# Substitutions in a minibinder against a YdhG-like domain-containing protein

Target, a YdhG-like domain-containing protein: MAAGQPPSTSSRNQRAAFDILPLVKKSKSGKGSSPLKRKGPPKTVGEYLRRVSEPARSRLNKMRAVIRSLVPRQATETISYGMPAFKHNGIMVWFAAFSDHCSLFPTASIIAKFKSQLKGFSTSKGTIHFPLDKPLPIPLIKRIVKARVTQLQKRRP

Starting minibinder, 88 residues: MSEEEGAARRAEAKDIIRRIVDDFVKNGSTDADHRRAVEDLANEYGFTLKVLAEVLLQLLGEYPKKKEKKKVAVATGMLDAILEIHDQ

A model of the two together, with the target as the first chain:
Amino acid sequence: MAAGQPPSTSSRNQRAAFDILPLVKKSKSGKGSSPLKRKGPPKTVGEYLRRVSEPARSRLNKMRAVIRSLVPRQATETISYGMPAFKHNGIMVWFAAFSDHCSLFPTASIIAKFKSQLKGFSTSKGTIHFPLDKPLPIPLIKRIVKARVTQLQKRRP
Amino acid sequence: MSEEEGAARRAEAKDIIRRIVDDFVKNGSTDADHRRAVEDLANEYGFTLKVLAEVLLQLLGEYPKKKEKKKVAVATGMLDAILEIHDQ
């Protein structure tokens, strides 16, 4: 009678994580050995960029500079969820490098507003991907970041 | 908590997330599935959203997008969910 399996029935691919996973207890204390040699997440954007290889590093630095030119002067760079971000009364945007692309995370509402201008780009609900084998679309990035800045200014009195 | 315990937890999260990504690629998944998976990992397995995001970024660094488009899409969708939770 002990069914150690999670329920298998669900509608439409909306499945709970534990339908997929074995029934694993919450993590227990480790044995004191490290399974990986990697340091923890970067603490500064400079440290993050030093860990990124070319050509992604230069591309992300260019995107960083464009974003910096558009956010309020009081905005600060930070690492949020392991990624570079600009912060001014909350996170304005995140940006990151991956294996063969860079990404901008301007929020889902901004991506929805730019849907037609993003037709030529790979996107998800909240992320825009810029392939490393094509130049950054600087004018489009500027419009997107400006829209996010304006959006946040209107939300905050 | 020690740095070694934190590293072991991240390794555990990475192993679990790889399995979720593989299953979602095989069976298909939606934005709602990605968010639910993140919430389950946080609420039922006790991972912080910060750890989950860091692991997802590590995996995205390992996936060549041209050969692993579906894995990149799933991992990105899960990361989107984390950032959406943060922005709310």

The site centred on target Tyr81, Met83, Trp94, Phe98 and Phe105, bordered by a polar stretch from Ser124 to Thr127 and by Arg148. Binder helices 3 and 4 covered this surface, while helices 1 and 2 reached target Leu21 and Val24. All structures and binding effects here were model predictions, and experiments might show something different.

## Trial 1: Leu83→Ser

Binder Leu83, on helix 4, sat among target Tyr81, Met83, Trp94 and Phe105. The predicted outcome of Leu83→Ser was a large loss of binding, and the starting design remained the baseline. The variant could not be placed reliably on the target. Small, polar serine probably left this hydrophobic pocket unfilled.

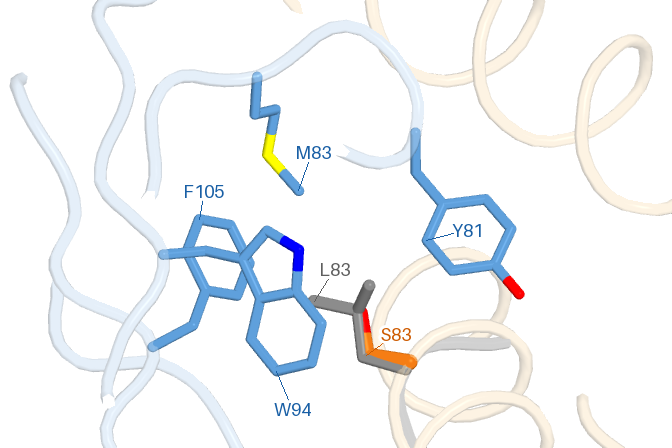
Leu83→Ser laid onto the baseline pose, with the old side chain gray, the new one orange, and target Tyr81, Met83, Trp94 and Phe105 blue. These views use one predicted model apiece and draw its polar contacts as dashes; the text goes by what most predictions agree on, which may be fewer bonds.

## Trial 2: Leu60→Ile

Binder Leu60, on helix 3, rested against target Phe98. Carrying Leu60→Ile, the binder improved in predicted binding and became the baseline. Ile60 still met Phe98, but the pose shifted: binder Glu44 reached target Phe18, binder Asp87 gained a salt bridge to target Arg155, and binder Lys65 left target His101. Branching nearer the backbone may have seated the binder more favorably.

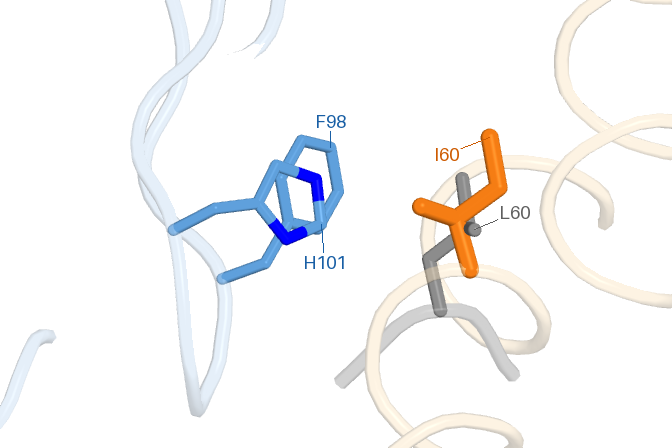
Leu60→Ile with target Phe98 and His101.

## Trial 3: Leu83→Ala

Binder Leu83 still occupied the pocket of target Tyr81, Met83, Trp94 and Phe105. For modelled binding, Leu83→Ala was strongly detrimental, and the baseline stood. No dependable binding arrangement emerged. Since nonpolar alanine fared as serine had, lost bulk was the likely common cause.

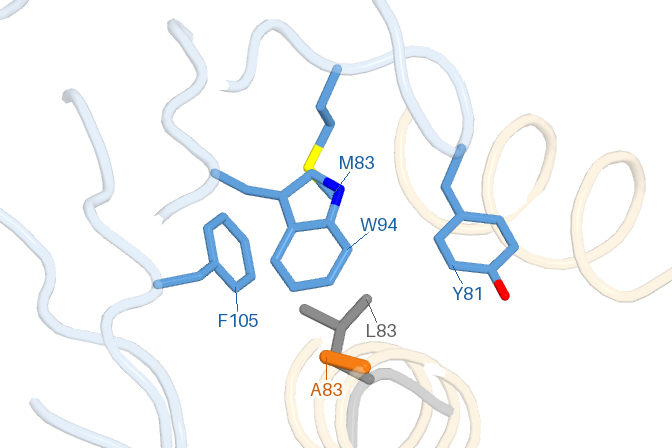
Leu83→Ala with target Tyr81, Met83, Trp94 and Phe105.

## Trial 4: Leu57→Arg

Binder Leu57, on helix 3, touched target Gly82, Met83 and Phe98. The computed outcome of Leu57→Arg was a loss of engagement, so leucine stayed. In a shifted pose, arginine kept Gly82 and Met83 and hydrogen-bonded to the target Tyr81 backbone, but left Phe98. The new bond apparently did not repay the lost packing and the cost of placing a charge on a nonpolar patch.

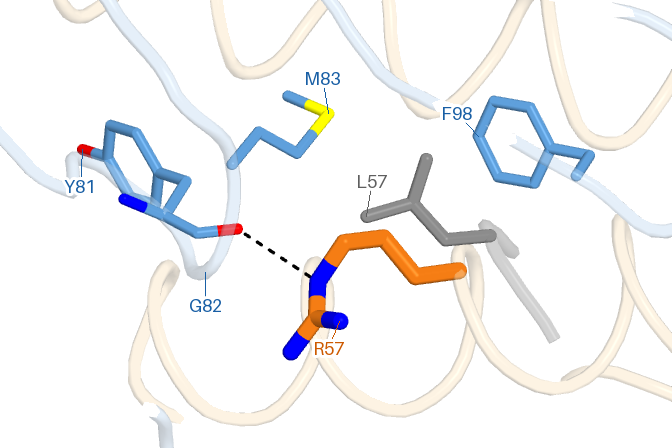
Leu57→Arg with target Tyr81, Gly82, Met83 and Phe98.

## Trial 5: Ile82→Leu

Binder Ile82, on helix 4, lay against target Tyr81. With Ile82→Leu, predicted binding was greatly impaired relative to the baseline, which was retained. Leucine still touched Tyr81, but the binder moved. Its Leu49 replaced Lys50 against that ring, while its Leu57 and Leu79 lost target Gly82 and Met83, respectively. Isoleucine's shape seemed to support the surrounding packing.

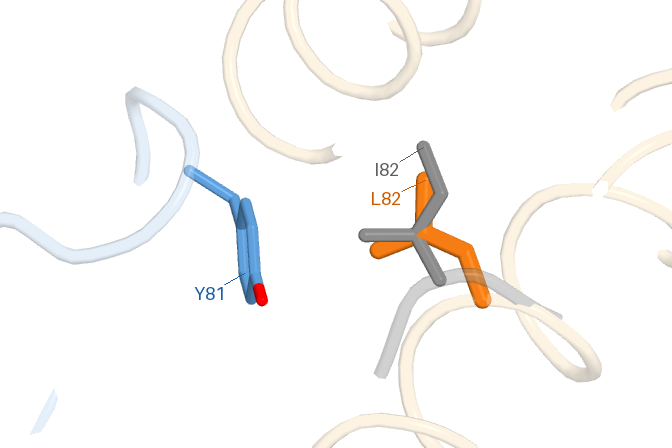
Ile82→Leu with target Tyr81.

## Trial 6: Asp15→Pro

Binder Asp15, on helix 1, had no consistent target contact. For predicted binding, Asp15→Pro was beneficial, and it joined Leu60→Ile in the baseline. Proline made no lasting contact either. The pose shifted, separating binder Arg36 from target Ala16 and binder Glu44 from target Phe18. Proline often bends helices and may have reshaped this one, but the contacts did not explain the gain.

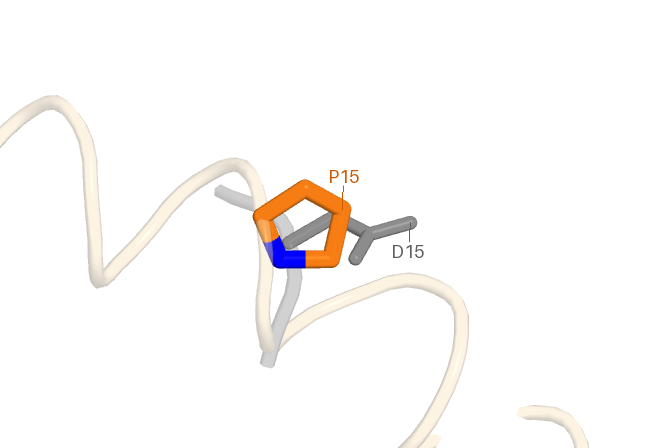
Asp15→Pro, with no target residue near enough to draw.

## Trial 7: Pro64→Thr

Binder Pro64, on helix 3, touched target Asp100. The modelled outcome of Pro64→Thr was an improvement in binding, and the substitution was carried forward. Threonine lay against target His101 instead. That contact may have helped, as may restoring the backbone NH that proline lacks.

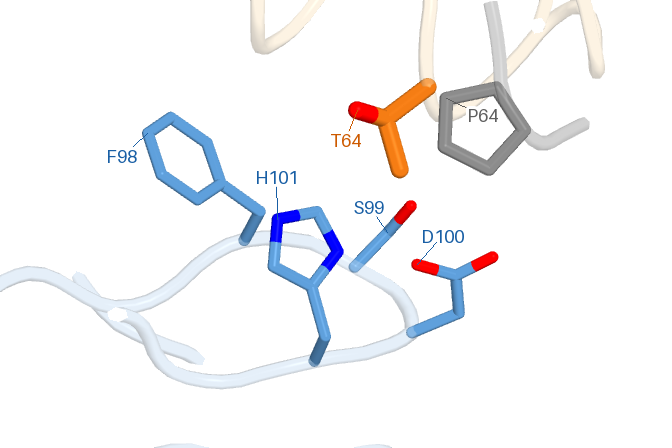
Pro64→Thr with target Phe98, Ser99, Asp100 and His101.

## Trial 8: Asp87→Glu

Binder Asp87, on helix 4, formed salt bridges with target Arg148 and Arg155 and a backbone hydrogen bond to the latter. Carrying Asp87→Glu, the binder was essentially unchanged in predicted binding, so aspartate stayed. Glutamate kept the bridges and reached target Thr107 but lost the hydrogen bond. Charge probably mattered more than length, and added contacts with target Leu21 and Pro22 elsewhere brought no evident benefit.

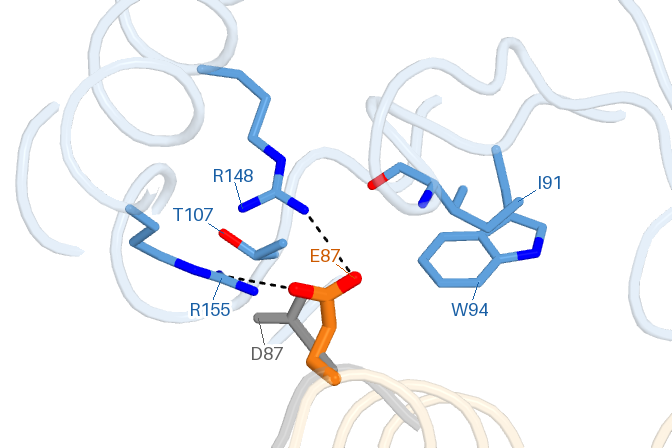
Asp87→Glu with target Thr107, Arg148 and Arg155.

## Trial 9: Ala8→Ile

Binder Ala8, on helix 1, lacked a regular partner on the target. For computed binding, Ala8→Ile was about neutral and was not kept. Isoleucine found no partner either, so its extra nonpolar surface presumably went unused.

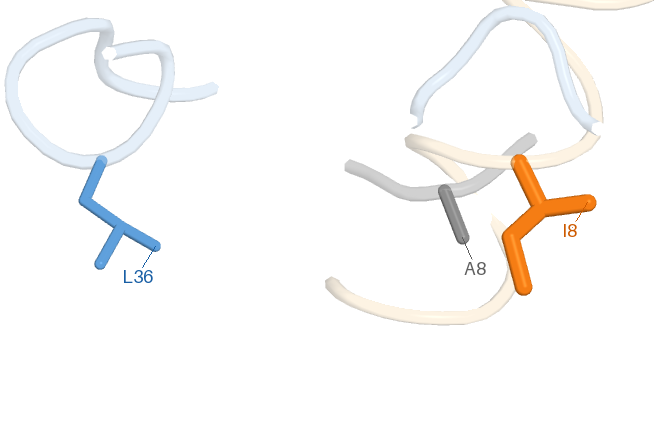
Ala8→Ile with target Leu36.

## Trial 10: Asp80→Thr

Binder Asp80, on helix 4, lay against target Gly126 and hydrogen-bonded to Ser124, Thr127 and the backbone of Lys125 and Gly126. The predicted outcome of Asp80→Thr was a loss of binding, and the baseline held. The pose moved, and threonine still touched Gly126 but hydrogen-bonded only to Thr127. A hydroxyl probably could not replace the carboxylate as an acceptor for this loop.

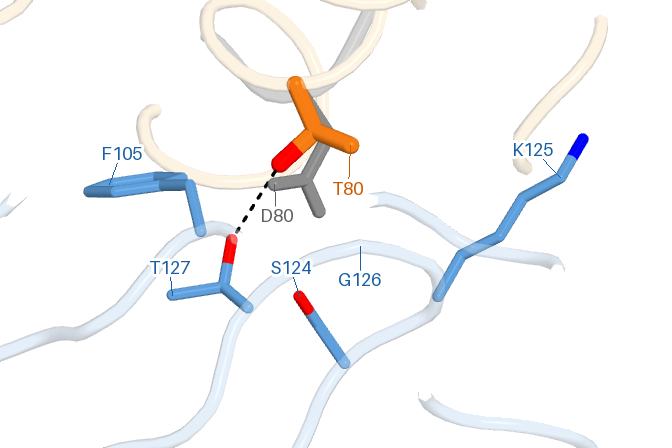
Asp80→Thr with target Ser124, Lys125, Gly126 and Thr127.

## Trial 11: Glu54→Ile

Binder Glu54, on helix 3, leaned on target Pro41. With Glu54→Ile, modelled binding roughly matched the baseline, and glutamate remained. Isoleucine kept the contact, while a shift in pose drew binder Arg10 away from Pro41. Either side chain seemed to offer the proline ring enough carbon surface.

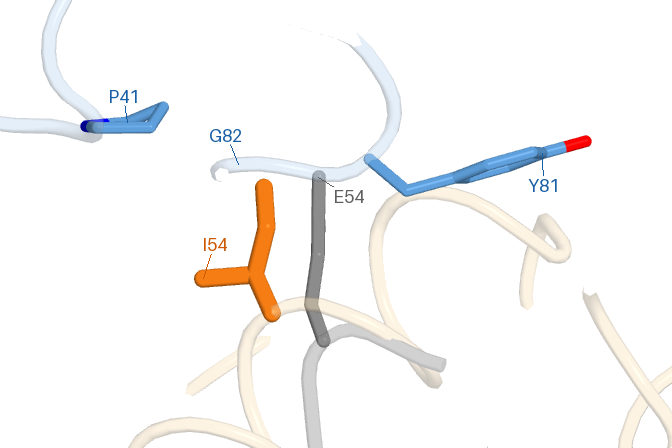
Glu54→Ile with target Pro41, Tyr81 and Gly82.

## Trial 12: Lys50→Thr

Binder Lys50, on helix 3, flanked target Tyr81. For predicted binding, Lys50→Thr was roughly neutral and was not adopted. Threonine also reached Tyr81, suggesting that this contact needed neither lysine's length nor its charge.

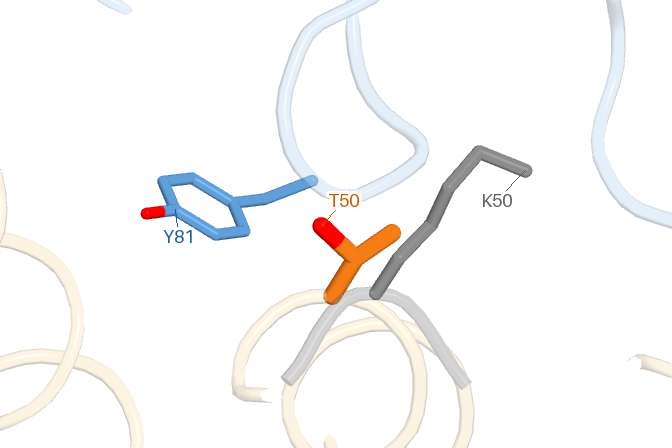
Lys50→Thr with target Tyr81.

## Trial 13: Ala53→Arg

Binder Ala53, on helix 3, sat against target Tyr81. The computed outcome of Ala53→Arg was a large loss of engagement, so alanine stayed. The variant's position on the target was uncertain. Long, charged arginine probably could not fit where a methyl group had been.

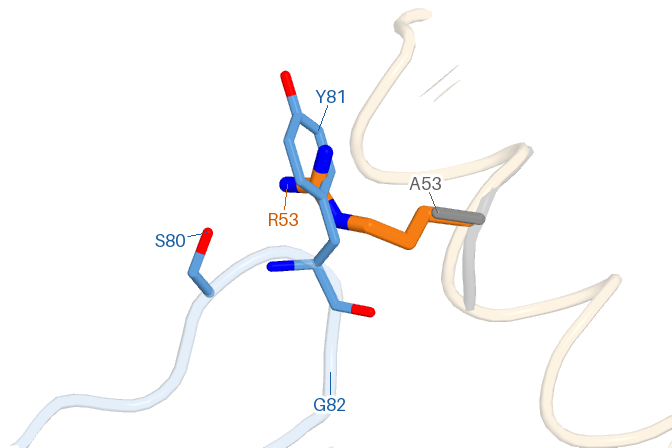
Ala53→Arg laid onto the baseline pose, with target Ser80, Tyr81 and Gly82.

## Trial 14: Asp40→Thr

Binder Asp40, on helix 2, contacted target Phe18. Carrying Asp40→Thr, the binder was expected to bind about as well as the baseline, which was kept. Threonine touched target Ile20 instead, plausibly an even trade of peripheral contacts.

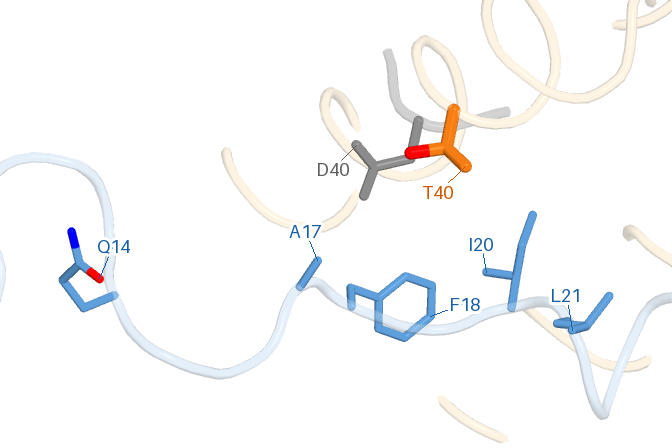
Asp40→Thr with target Gln14, Ala17, Phe18, Ile20 and Leu21.

## Trial 15: Ala7→Glu

Binder Ala7, on helix 1, made no persistent target contact. For modelled binding, Ala7→Glu was about neutral, and the baseline was unchanged. Glutamate only grazed target Gly40, and binder Ile16 lost target Val24. The new charge was probably too peripheral to matter.

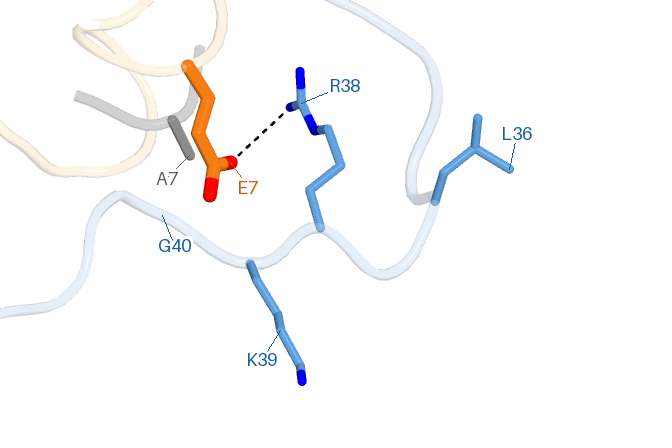
Ala7→Glu with target Leu36, Arg38, Lys39 and Gly40.

## Asp15→Pro + Leu60→Ile + Pro64→Thr

Best design overall: MSEEEGAARRAEAKPIIRRIVDDFVKNGSTDADHRRAVEDLANEYGFTLKVLAEVLLQLIGEYTKKKEKKKVAVATGMLDAILEIHDQ

This design was predicted to bind far better than the start, and its interface was modelled with confidence.

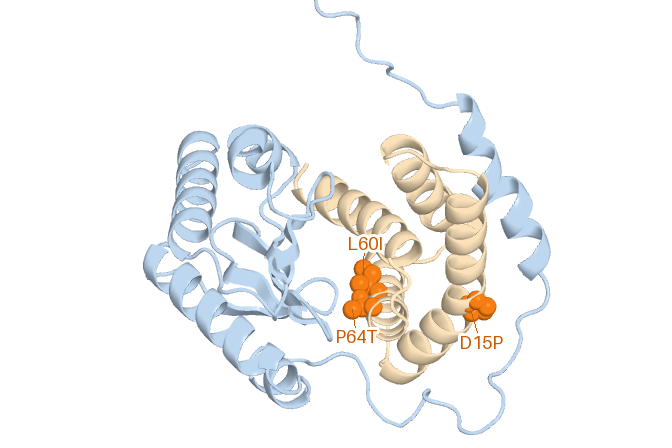
The whole complex, with the target pale blue, the binder pale orange, and Asp15→Pro + Leu60→Ile + Pro64→Thr as orange spheres.

## What the target wanted from a binder

The predictions favored a closely fitted nonpolar centre. Binder position 83 needed a bulky hydrophobic side chain among target Tyr81, Met83, Trp94 and Phe105, and leucine suited binder position 57. Beside target Tyr81, small Ala53 and β-branched Ile82 were preferred on the binder. Binder Ile60 was favored against target Phe98, and binder Thr64 against target His101. Binder Pro15 also helped, for reasons too unclear to generalize.

At the polar border, the predictions favored carboxylates: binder Asp80 for target Ser124 to Thr127, and either acidic residue at binder position 87 for target Arg148 and Arg155. Binder positions 7, 8, 40, 50 and 54 tolerated the substitution tried at each.

The binder changes to avoid, by these predictions, were shrinking Leu83, placing arginine at 53 or 57, and trading Asp80 for threonine. Leucine and isoleucine were not interchangeable either, with isoleucine preferred at both 60 and 82.